The target is the flagellar assembly factor FliW from Cohnella.

Target sequence: MIVQTANFGDIEVDENNLYLFEGGLPGFEESQRFILVNVEGNPSFNYLQSADQPDLVFVLADPFAFFSDYEFDLSDAMMRELALDGQNDVSVRVILNARQGLREATANLTAPLVFNTKKQLGKQIILGQSSYSTRHRLFPAAAGAAKGE

Starting minibinder sequence: MRIKKNPTEEELRQGAKDRLDFLKLMYDMGSEFGLEEDYLEDFNSGKITEEELEEIEKEFLESFEEYLKKWKEKNQ

Backbone model:
């Protein structure tokens, strides 16, 4: 299929890369069809491009390669919503935010995106009782940020 | 169901390389993220020089090696 994108032009995608997010994402409830796009040469990063809104894209990262202790539970209700049968069809990504610039880029570990790769379903899961931050840094803060150290 | 992966040292090193490769890609492209208006404005106003890019890379590598040392102490 051809998906129109504001940032990448028209891209040809396999329909097997199309994911349904029923109810969309928080704040973007009208976008329900998303394409998971690989970053060439970089298996730890993806784009998540809306097929419904050409100008809506997120940058995603694989949290387990960056934050080795990352873990969370999927409730039985969430597993049913995602039609998950076990772990073999599960993929996990987190949304990146560079609102404060590339050096200040962060990952939201409190709200992972969970994908059923077999059924092509996705959902953003909110981890209610987590010690994780919404703004885990990808890169160290500048040396002089606090005390001119 | 508990979702957890236990990366090897090799996988952690690959993740560090992938993060640096992502930094370079974003520097080269003037990258595009979701939250279109706020995200792009913050990225453009925080645009980094090649010298700053090199410093971020150096600082990240130092920070990563310290992290990896602590990770090895915990997992060995």
């Amino acid at each position: 299929m051809i998906v129109q994108t504001a940032n990448f032009g028209d891209i040809e995608v396999d329909e097997n890369n199309l994911y349904l997010f029923e109810g969309g994402l928080p704040g973007f409830e009208e976008s329900q069809r998303f394409i998971l796009v690989n970053v060439e040469g970089n298996p730890s990063f993806n784009y998540l491009q809306s097929a419904d809104q050409p100008d809506l894209v997120f940058v995603l990262a694989d949290p387990f390669a960056f934050f080795s202790d990352y873990e969370f539970d999927l409730s039985d209700a969430m597993m049913r919503e995602l039609a998950l049968d076990g772990q073999n069809d599960v993929s996990v990504r987190v949304i990146l935010n560079a609102r404060q610039g590339l050096r200040e880029a962060t990952a939201n570990l409190t709200a992972p995106l969970v994908f059923n790769t077999k059924k092509q379903l996705g959902k953003q899961i909110i981890l209610g009782q987590s010690s994780y931050s919404t703004r885990h840094r990808l890169f160290p803060a500048a040396a002089g940020a606090a005390k001119g150290e | 169901m508990r979702i957890k992966k236990n990366p090897t040292e090799e996988e952690l090193r690959q993740g560090a390389k992938d993060r640096l490769d992502f930094l370079k890609l974003m520097y080269d492209m003037g990258s595009e993220f979701g939250l279109e208006e706020d995200y792009l404005e913050d990225f453009n106003s925080g645009k980094i020089t090649e010298e700053e890019l090199e410093e971020i890379e150096k600082e990240f590598l130092e920070s990563f090696e310290e992290y990896l040392k602590k990770w090895k102490e915990k997992n060995q």

All structures and binding changes described here are computed predictions, not measurements.

## Mutant 1: both helices

R19M, E32N, I56A and F60R are predicted to render the binder far less potent than the starting sequence, our first working design. The model cannot place this mutant reliably. In the working design, binder Arg19 lies against target Phe66, Leu138 and Phe139 and hydrogen-bonds to the Leu138 backbone, which a methionine side chain cannot do. Binder Ile56 and Phe60 also cover target Phe139, while binder Glu32 has no lasting contact. Stripping this hydrophobic patch plausibly explains the loss, although no single mutation can be blamed.

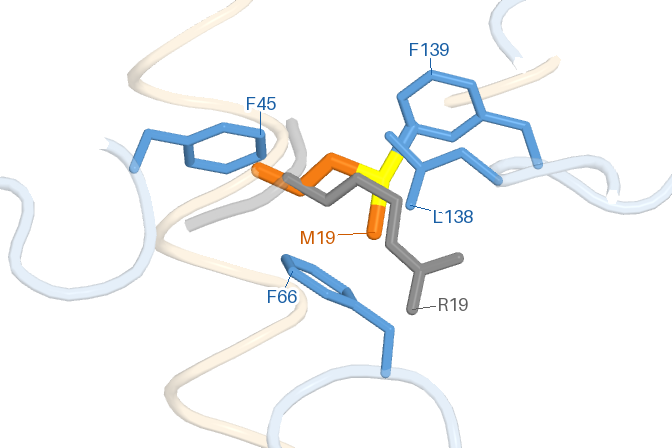
R19M near target Phe45, Phe66, Leu138 and Phe139, with the old side chain gray, the new one orange and target residues blue. Dashes in these pictures mark polar contacts in a single prediction; some don't hold up in repeat predictions, and the text doesn't count them.

## Mutant 2: loops and second helix

With P7D, I48G, I56L and F60P, binding is expected to be much looser, and again no dependable pose emerges. Binder Pro7 originally meets target Ser68, and binder Ile48 grazes target Leu102. Proline at binder position 60 removes the ring that covers target Phe139 and Pro140 and may also distort the second helix. The starting sequence is kept.

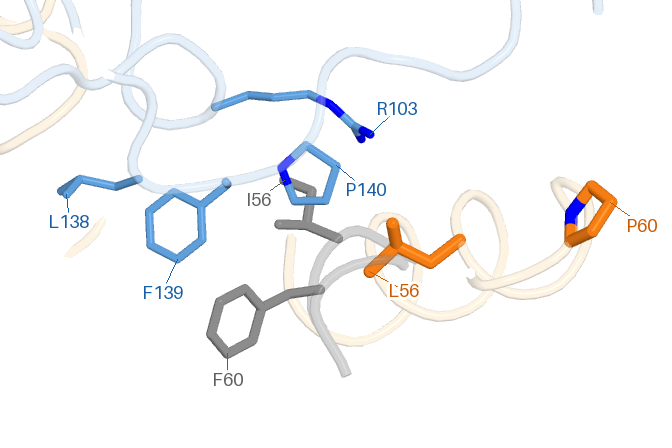
I56L and F60P, overlaid on the earlier pose, near target Arg103, Leu138, Phe139 and Pro140.

## Mutant 3: the loop between the helices

The loop mutations F43I and S45L are predicted to strengthen binding. Where binder Phe43 only brushes target Ala98 and Leu102, Ile43 settles against target Val59, Leu96, Asn97 and Ala98. Nearby, binder Tyr39 gains contact and a backbone hydrogen bond with target Asn7, and binder Leu40 reaches target Val59. Binder position 45 has no stable contact before or after. The loop appears to seat more closely as a whole, and this mutant becomes the working design.

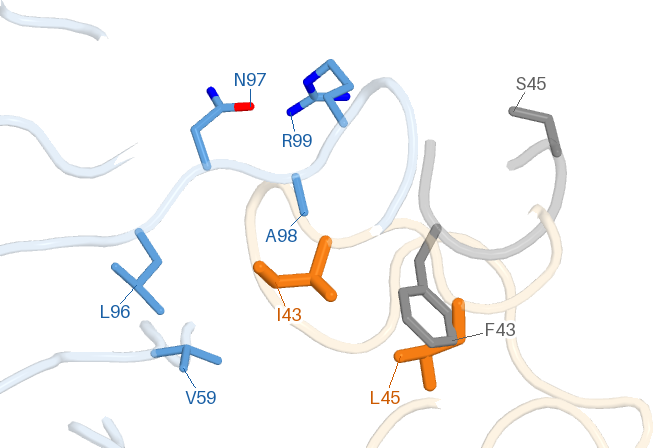
F43I and S45L, with the old binder overlaid on the new pose, near target Val59, Leu96, Asn97, Ala98 and Arg99.

## Mutant 4: the first helix

D18R and L23H seem to diminish predicted affinity sharply, leaving no trustworthy pose. In the working design, binder Asp18 sits on the target's Asn42–Ser44 loop, hydrogen-bonding at both ends, and binder Leu23 lies against target Leu102 and Phe139. Arginine reverses the charge at the first site, while histidine brings polar atoms into the greasy second one. Either could be responsible, and neither is kept.

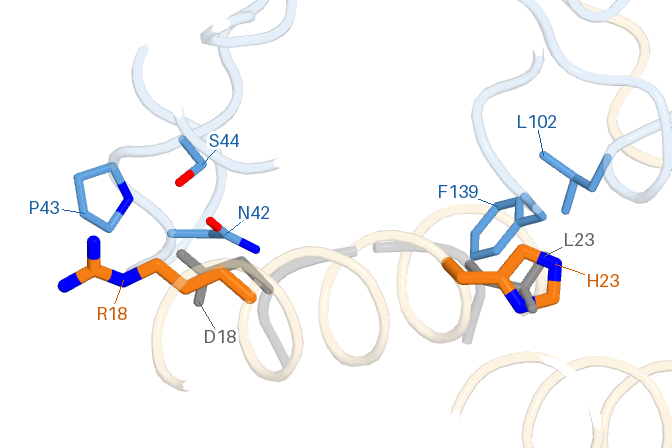
D18R and L23H near target Asn42, Pro43, Ser44, Leu102 and Phe139.

## Mutant 5: strand and helices

R2N, Y27F and F60E are expected to leave the binder much less potent than the working design. Binder Arg2 forms salt bridges with target Glu71 and Asp73, which Asn2 replaces with neutral hydrogen bonds, and binder Lys4 loses its bridge to Glu71 too. Binder Glu60 keeps contact with target Pro140 but gives up Phe139. Binder position 27 skims target Leu102 with either ring. Lost charge pairing and lost aromatic packing are both likely costs, and the mutant is set aside.

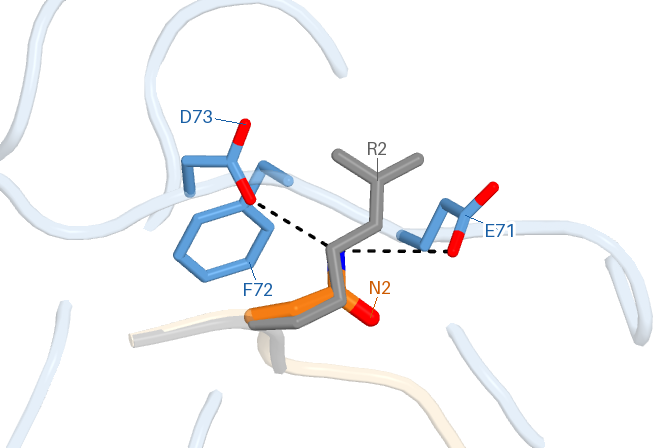
R2N beside target Glu71, Phe72 and Asp73.

## Mutant 6: N-terminus and loop

The mutant carrying M1R and L40D is modelled as a looser binder. Binder Arg1 preserves the backbone pairing with target Leu74 and the contact with Met79, but lacks methionine's packing against target Gly86 and Gln87. Binder Leu40 rests on target Tyr47, Val57 and Val59, whereas Asp40 finds no steady partner. Both mutations put charge where a nonpolar side chain fits, which may explain the result. The working design stands.

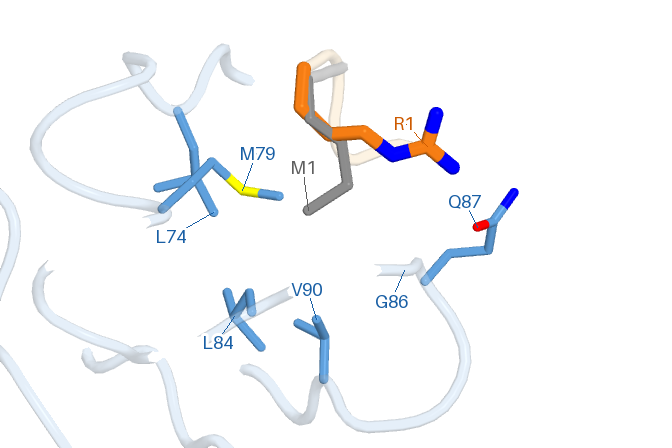
M1R among target Leu74, Met79, Leu84, Gly86, Gln87 and Val90.

## Mutant 7: four nonpolar replacements

Y27F, M29I, I43F and I48L in the binder strengthen computed binding, and all four are carried forward. The contacts offer little explanation. Binder Phe43 meets the same target residues as Ile43, Leu48 meets target Leu102 as Ile48 does, Phe27 remains marginal, and Ile29 loses a faint contact with target Tyr47. Binder Leu40 trades target Val59 for Asn7, while binder Tyr39 loses its hold on Asn7. Since the restored phenylalanine now sits snugly, the closer seating of this loop evidently does not require isoleucine.

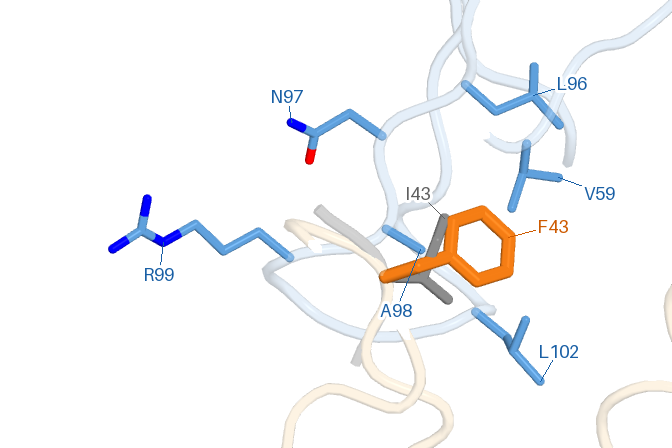
I43F near target Val59, Leu96, Asn97, Ala98, Arg99 and Leu102.

## Mutant 8: positions 7 and 21

P7S and D21T seem to leave predicted affinity intact. Binder Ser7 gives up proline's contact with target Ser68 and only grazes Phe64, while binder position 21 stays at the fringe of target Asn42. Binder Phe22 picks up target Val39. Both mutated sites appear peripheral, and with no clear gain the working design is unchanged.

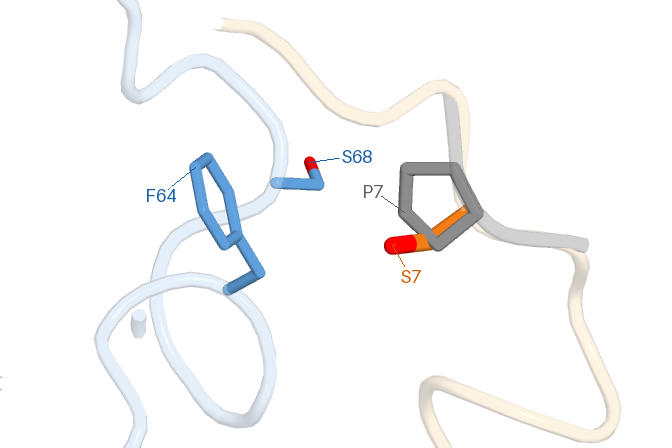
P7S near target Phe64 and Ser68.

## Mutant 9: three aliphatic replacements

M1L, L45I and I56V are predicted to make the binder less potent. Binder Leu1 retains methionine's contacts and adds packing against target Leu74, and binder Val56 still meets target Arg103 and Phe139. The visible loss is at binder position 45, where leucine now reaches target Leu102 but isoleucine does not. Branching close to the backbone may suit this loop position poorly, though the other mutations could contribute. None is retained.

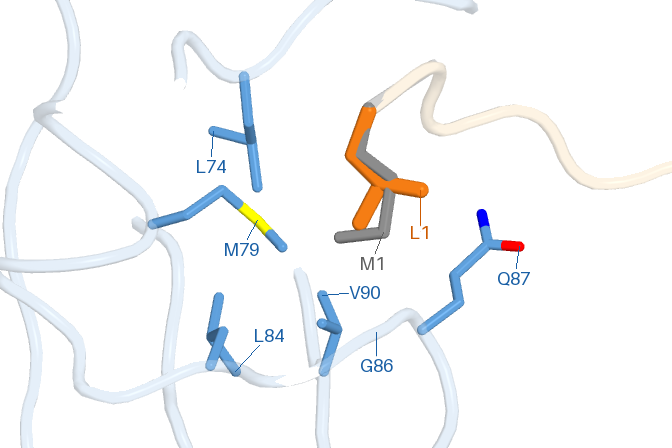
M1L among target Leu74, Met79, Leu84, Gly86, Gln87 and Val90.

## Mutant 10: first helix and loop

D18Y, L25M and E41P are predicted to give tighter binding, and this mutant becomes the working design. Binder Tyr18 loses aspartate's hydrogen bond to target Ser44 but keeps the backbone bond to Asn42 and the packing along that loop, so a negative charge appears unnecessary here. Binder Met25 engages target Val39, which leucine scarcely reaches. Binder Pro41 lies against target Val57, where glutamate only brushes neighboring Leu56. Added nonpolar contact and a stiffer loop are plausible sources of the shared gain.

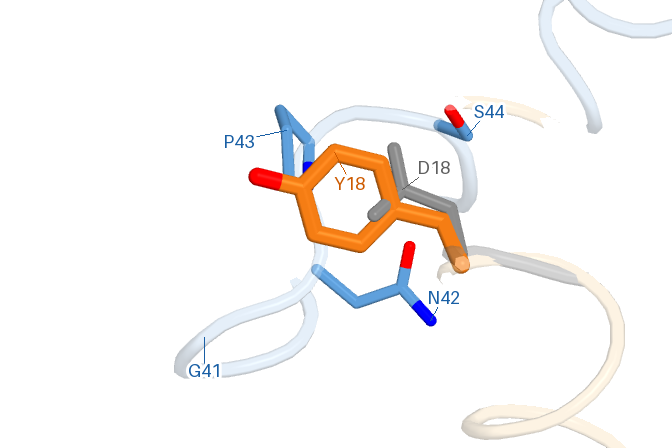
D18Y beside target Gly41, Asn42, Pro43 and Ser44.

## Mutant 11: positions 38 and 39

The loop mutations D38I and Y39K weaken modelled binding. Binder Ile38 gains a faint contact with target Asn7. Binder Lys39 forms a backbone hydrogen bond with Asn7 but lacks tyrosine's light contacts with target Phe8 and Tyr47. Binder Leu40 also slips off Asn7, and binder Glu55 loses its salt bridge to target Arg103. The new hydrogen bond apparently does not offset these losses, and the pair is dropped.

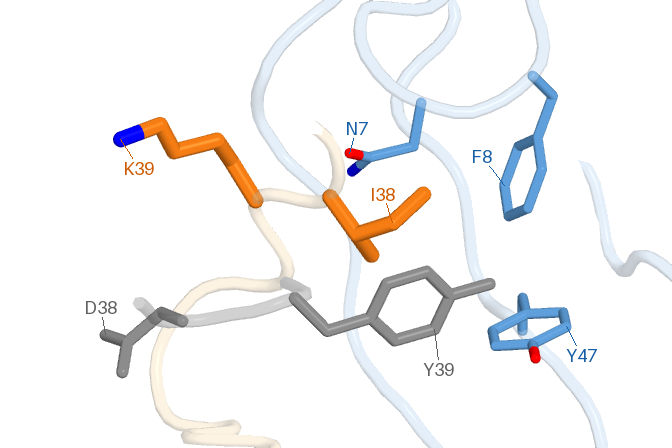
Y39K and D38I near target Asn7, Phe8 and Tyr47.

## Mutant 12: loop and second helix

E37P, P41K, D42G and I56A seem to lower predicted affinity. Binder Lys41 hardly reaches target Val57. Binder Gly42 keeps the backbone hydrogen bonds to target Ala98 and Arg99 but lacks aspartate's salt bridge to Arg99. Binder Ala56 no longer covers target Phe139, and position 37 stays clear of the target. New hydrogen bonds from binder Ser63 to the backbone of target Pro140 and Ala141 appear insufficient compensation, so the working design stays.

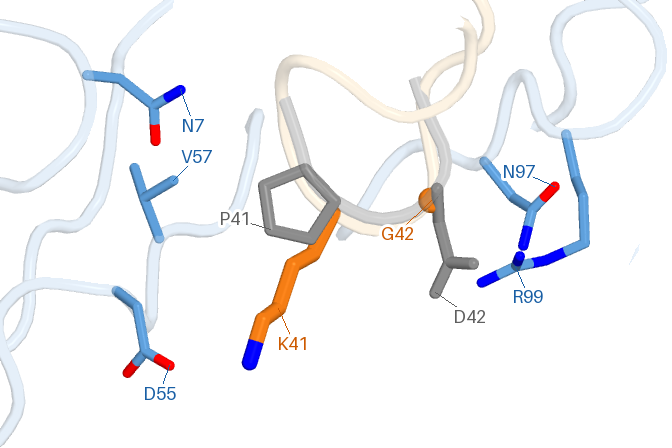
P41K and D42G near target Asn7, Asp55, Val57, Asn97 and Arg99.

## Mutant 13: positions 1 and 43

M1W and F43Y are expected to render the binder far less potent. Yet binder Trp1 extends its reach to target Leu84 and Val90, and binder Tyr43 adds hydrogen bonds to the backbone of target Val59 and Leu96. Elsewhere, binder Pro41 leaves target Val57, and the bridge from binder Glu55 to target Arg103 breaks. Extra bulk or a buried hydroxyl may disturb the fit, so more contacts at a mutated site need not mean a better interface. Both mutations are discarded.

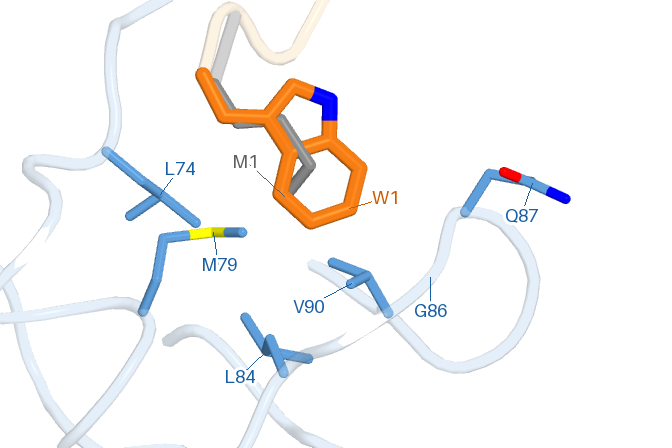
M1W among target Leu74, Met79, Leu84, Gly86, Gln87 and Val90.

## Mutant 14: positions 42 and 44

With D42V and N44L, computed binding is much looser. In the working design, binder Asp42 pairs its backbone with target Ala98 and Arg99, and binder Asn44 does so with Ala98. These bonds and the Arg99 salt bridge all vanish: binder Val42 moves to target Val57, binder Leu44 makes only glancing contacts, and binder Leu40 and Pro41 lose Val57. Aspartate and asparagine readily support tight turns, so their replacement may reshape the loop. The mutant is not adopted.

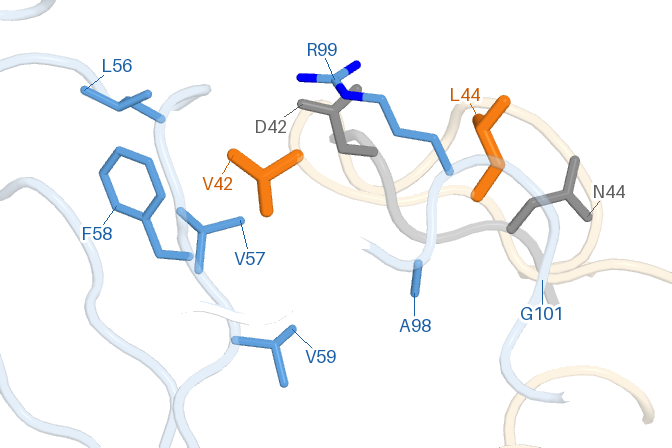
D42V and N44L near target Val57, Val59, Ala98, Arg99 and Gly101.

## Mutant 15: positions 40, 42 and 45

L40G, D42E and L45S in the binder are predicted to weaken binding. Binder Gly40 forfeits leucine's packing against target Asn7, Phe8, Tyr47 and Val57, and binder Ser45 only skims target Leu102. Binder Glu42 keeps the backbone pairing but exchanges the salt bridge to target Arg99 for a hydrogen bond to Asn97. Losing both leucines likely loosens the loop's hydrophobic anchoring, and the working design is retained.

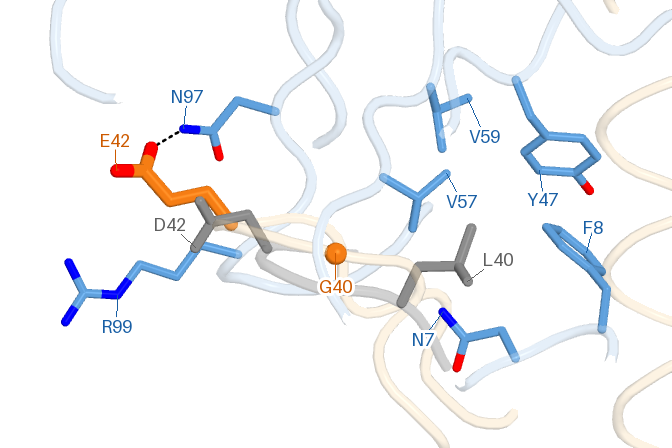
D42E and L40G near target Asn7, Phe8, Tyr47, Val57, Asn97 and Arg99.

## Mutant 16: helices and loop

F27E, P41D, F43Y and F60Y seem to diminish predicted affinity greatly. Binder Glu27 brings charge against target Leu102, Asp41 loses target Val57, and Tyr60 keeps phenylalanine's contacts. Binder Tyr43 again hydrogen-bonds to the backbone of target Val59 and Leu96, while binder Leu40 loses target Tyr47 and Val57, and binder Asn44 loses its backbone bond to target Ala98. Tyr43 has now twice accompanied a disturbed loop, which casts suspicion on its hydroxyl without isolating it. The mutant is set aside.

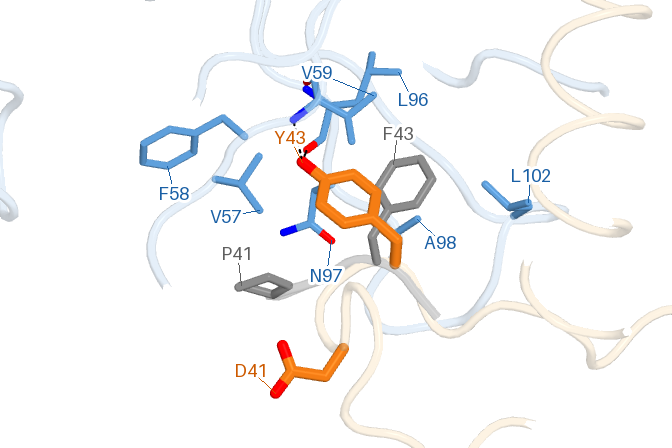
F43Y and P41D near target Val57, Val59, Leu96, Asn97, Ala98 and Leu102.

## What the predictions favor

Mutant 10 is the best design, with a confidently modelled interface and far stronger predicted binding than the start. It carries D18Y, L25M, Y27F, M29I, E41P, S45L and I48L, with position 43 back at phenylalanine.

Final sequence: MRIKKNPTEEELRQGAKYRLDFLKMMFDIGSEFGLEEDYLPDFNLGKLTEEELEEIEKEFLESFEEYLKKWKEKNQ

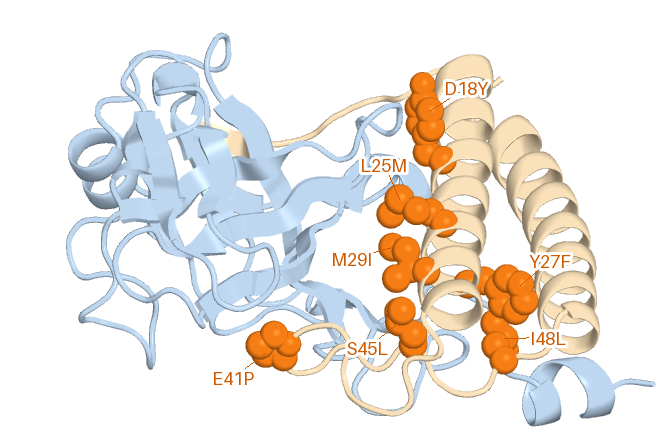
The final complex, with the target pale blue, the binder pale orange and side chains that differ from the start as orange spheres.

At the binder's N-terminus, the predictions favor a strand paired with target Phe72 and Leu74, with methionine at position 1 and positive side chains at 2 and 4 facing target Glu71 and Asp73. On the helices, they favor Tyr18 along the target's Asn42–Ser44 loop, Phe22 against target Phe45 and Val59, and Met25 against target Val39. Binder Arg19, Leu23, Ile56 and Phe60 surround target Phe139, while binder Glu55 and Glu59 pair with target Arg103.

In the binder's connecting loop, they favor nonpolar anchors: Leu40 and Pro41 on target Val57, phenylalanine or isoleucine at 43 against target Val59 and Leu96, and leucines at 45 and 48 on target Leu102. Between these, binder Asp42 and Asn44 supply backbone pairing with the target's Ala98–Arg99 segment.

Although every mutation is tested in combination, the predictions argue against charging or shrinking the nonpolar anchors, replacing Met1 or Phe60, placing tyrosine at 43, and making positions 42 and 44 hydrophobic.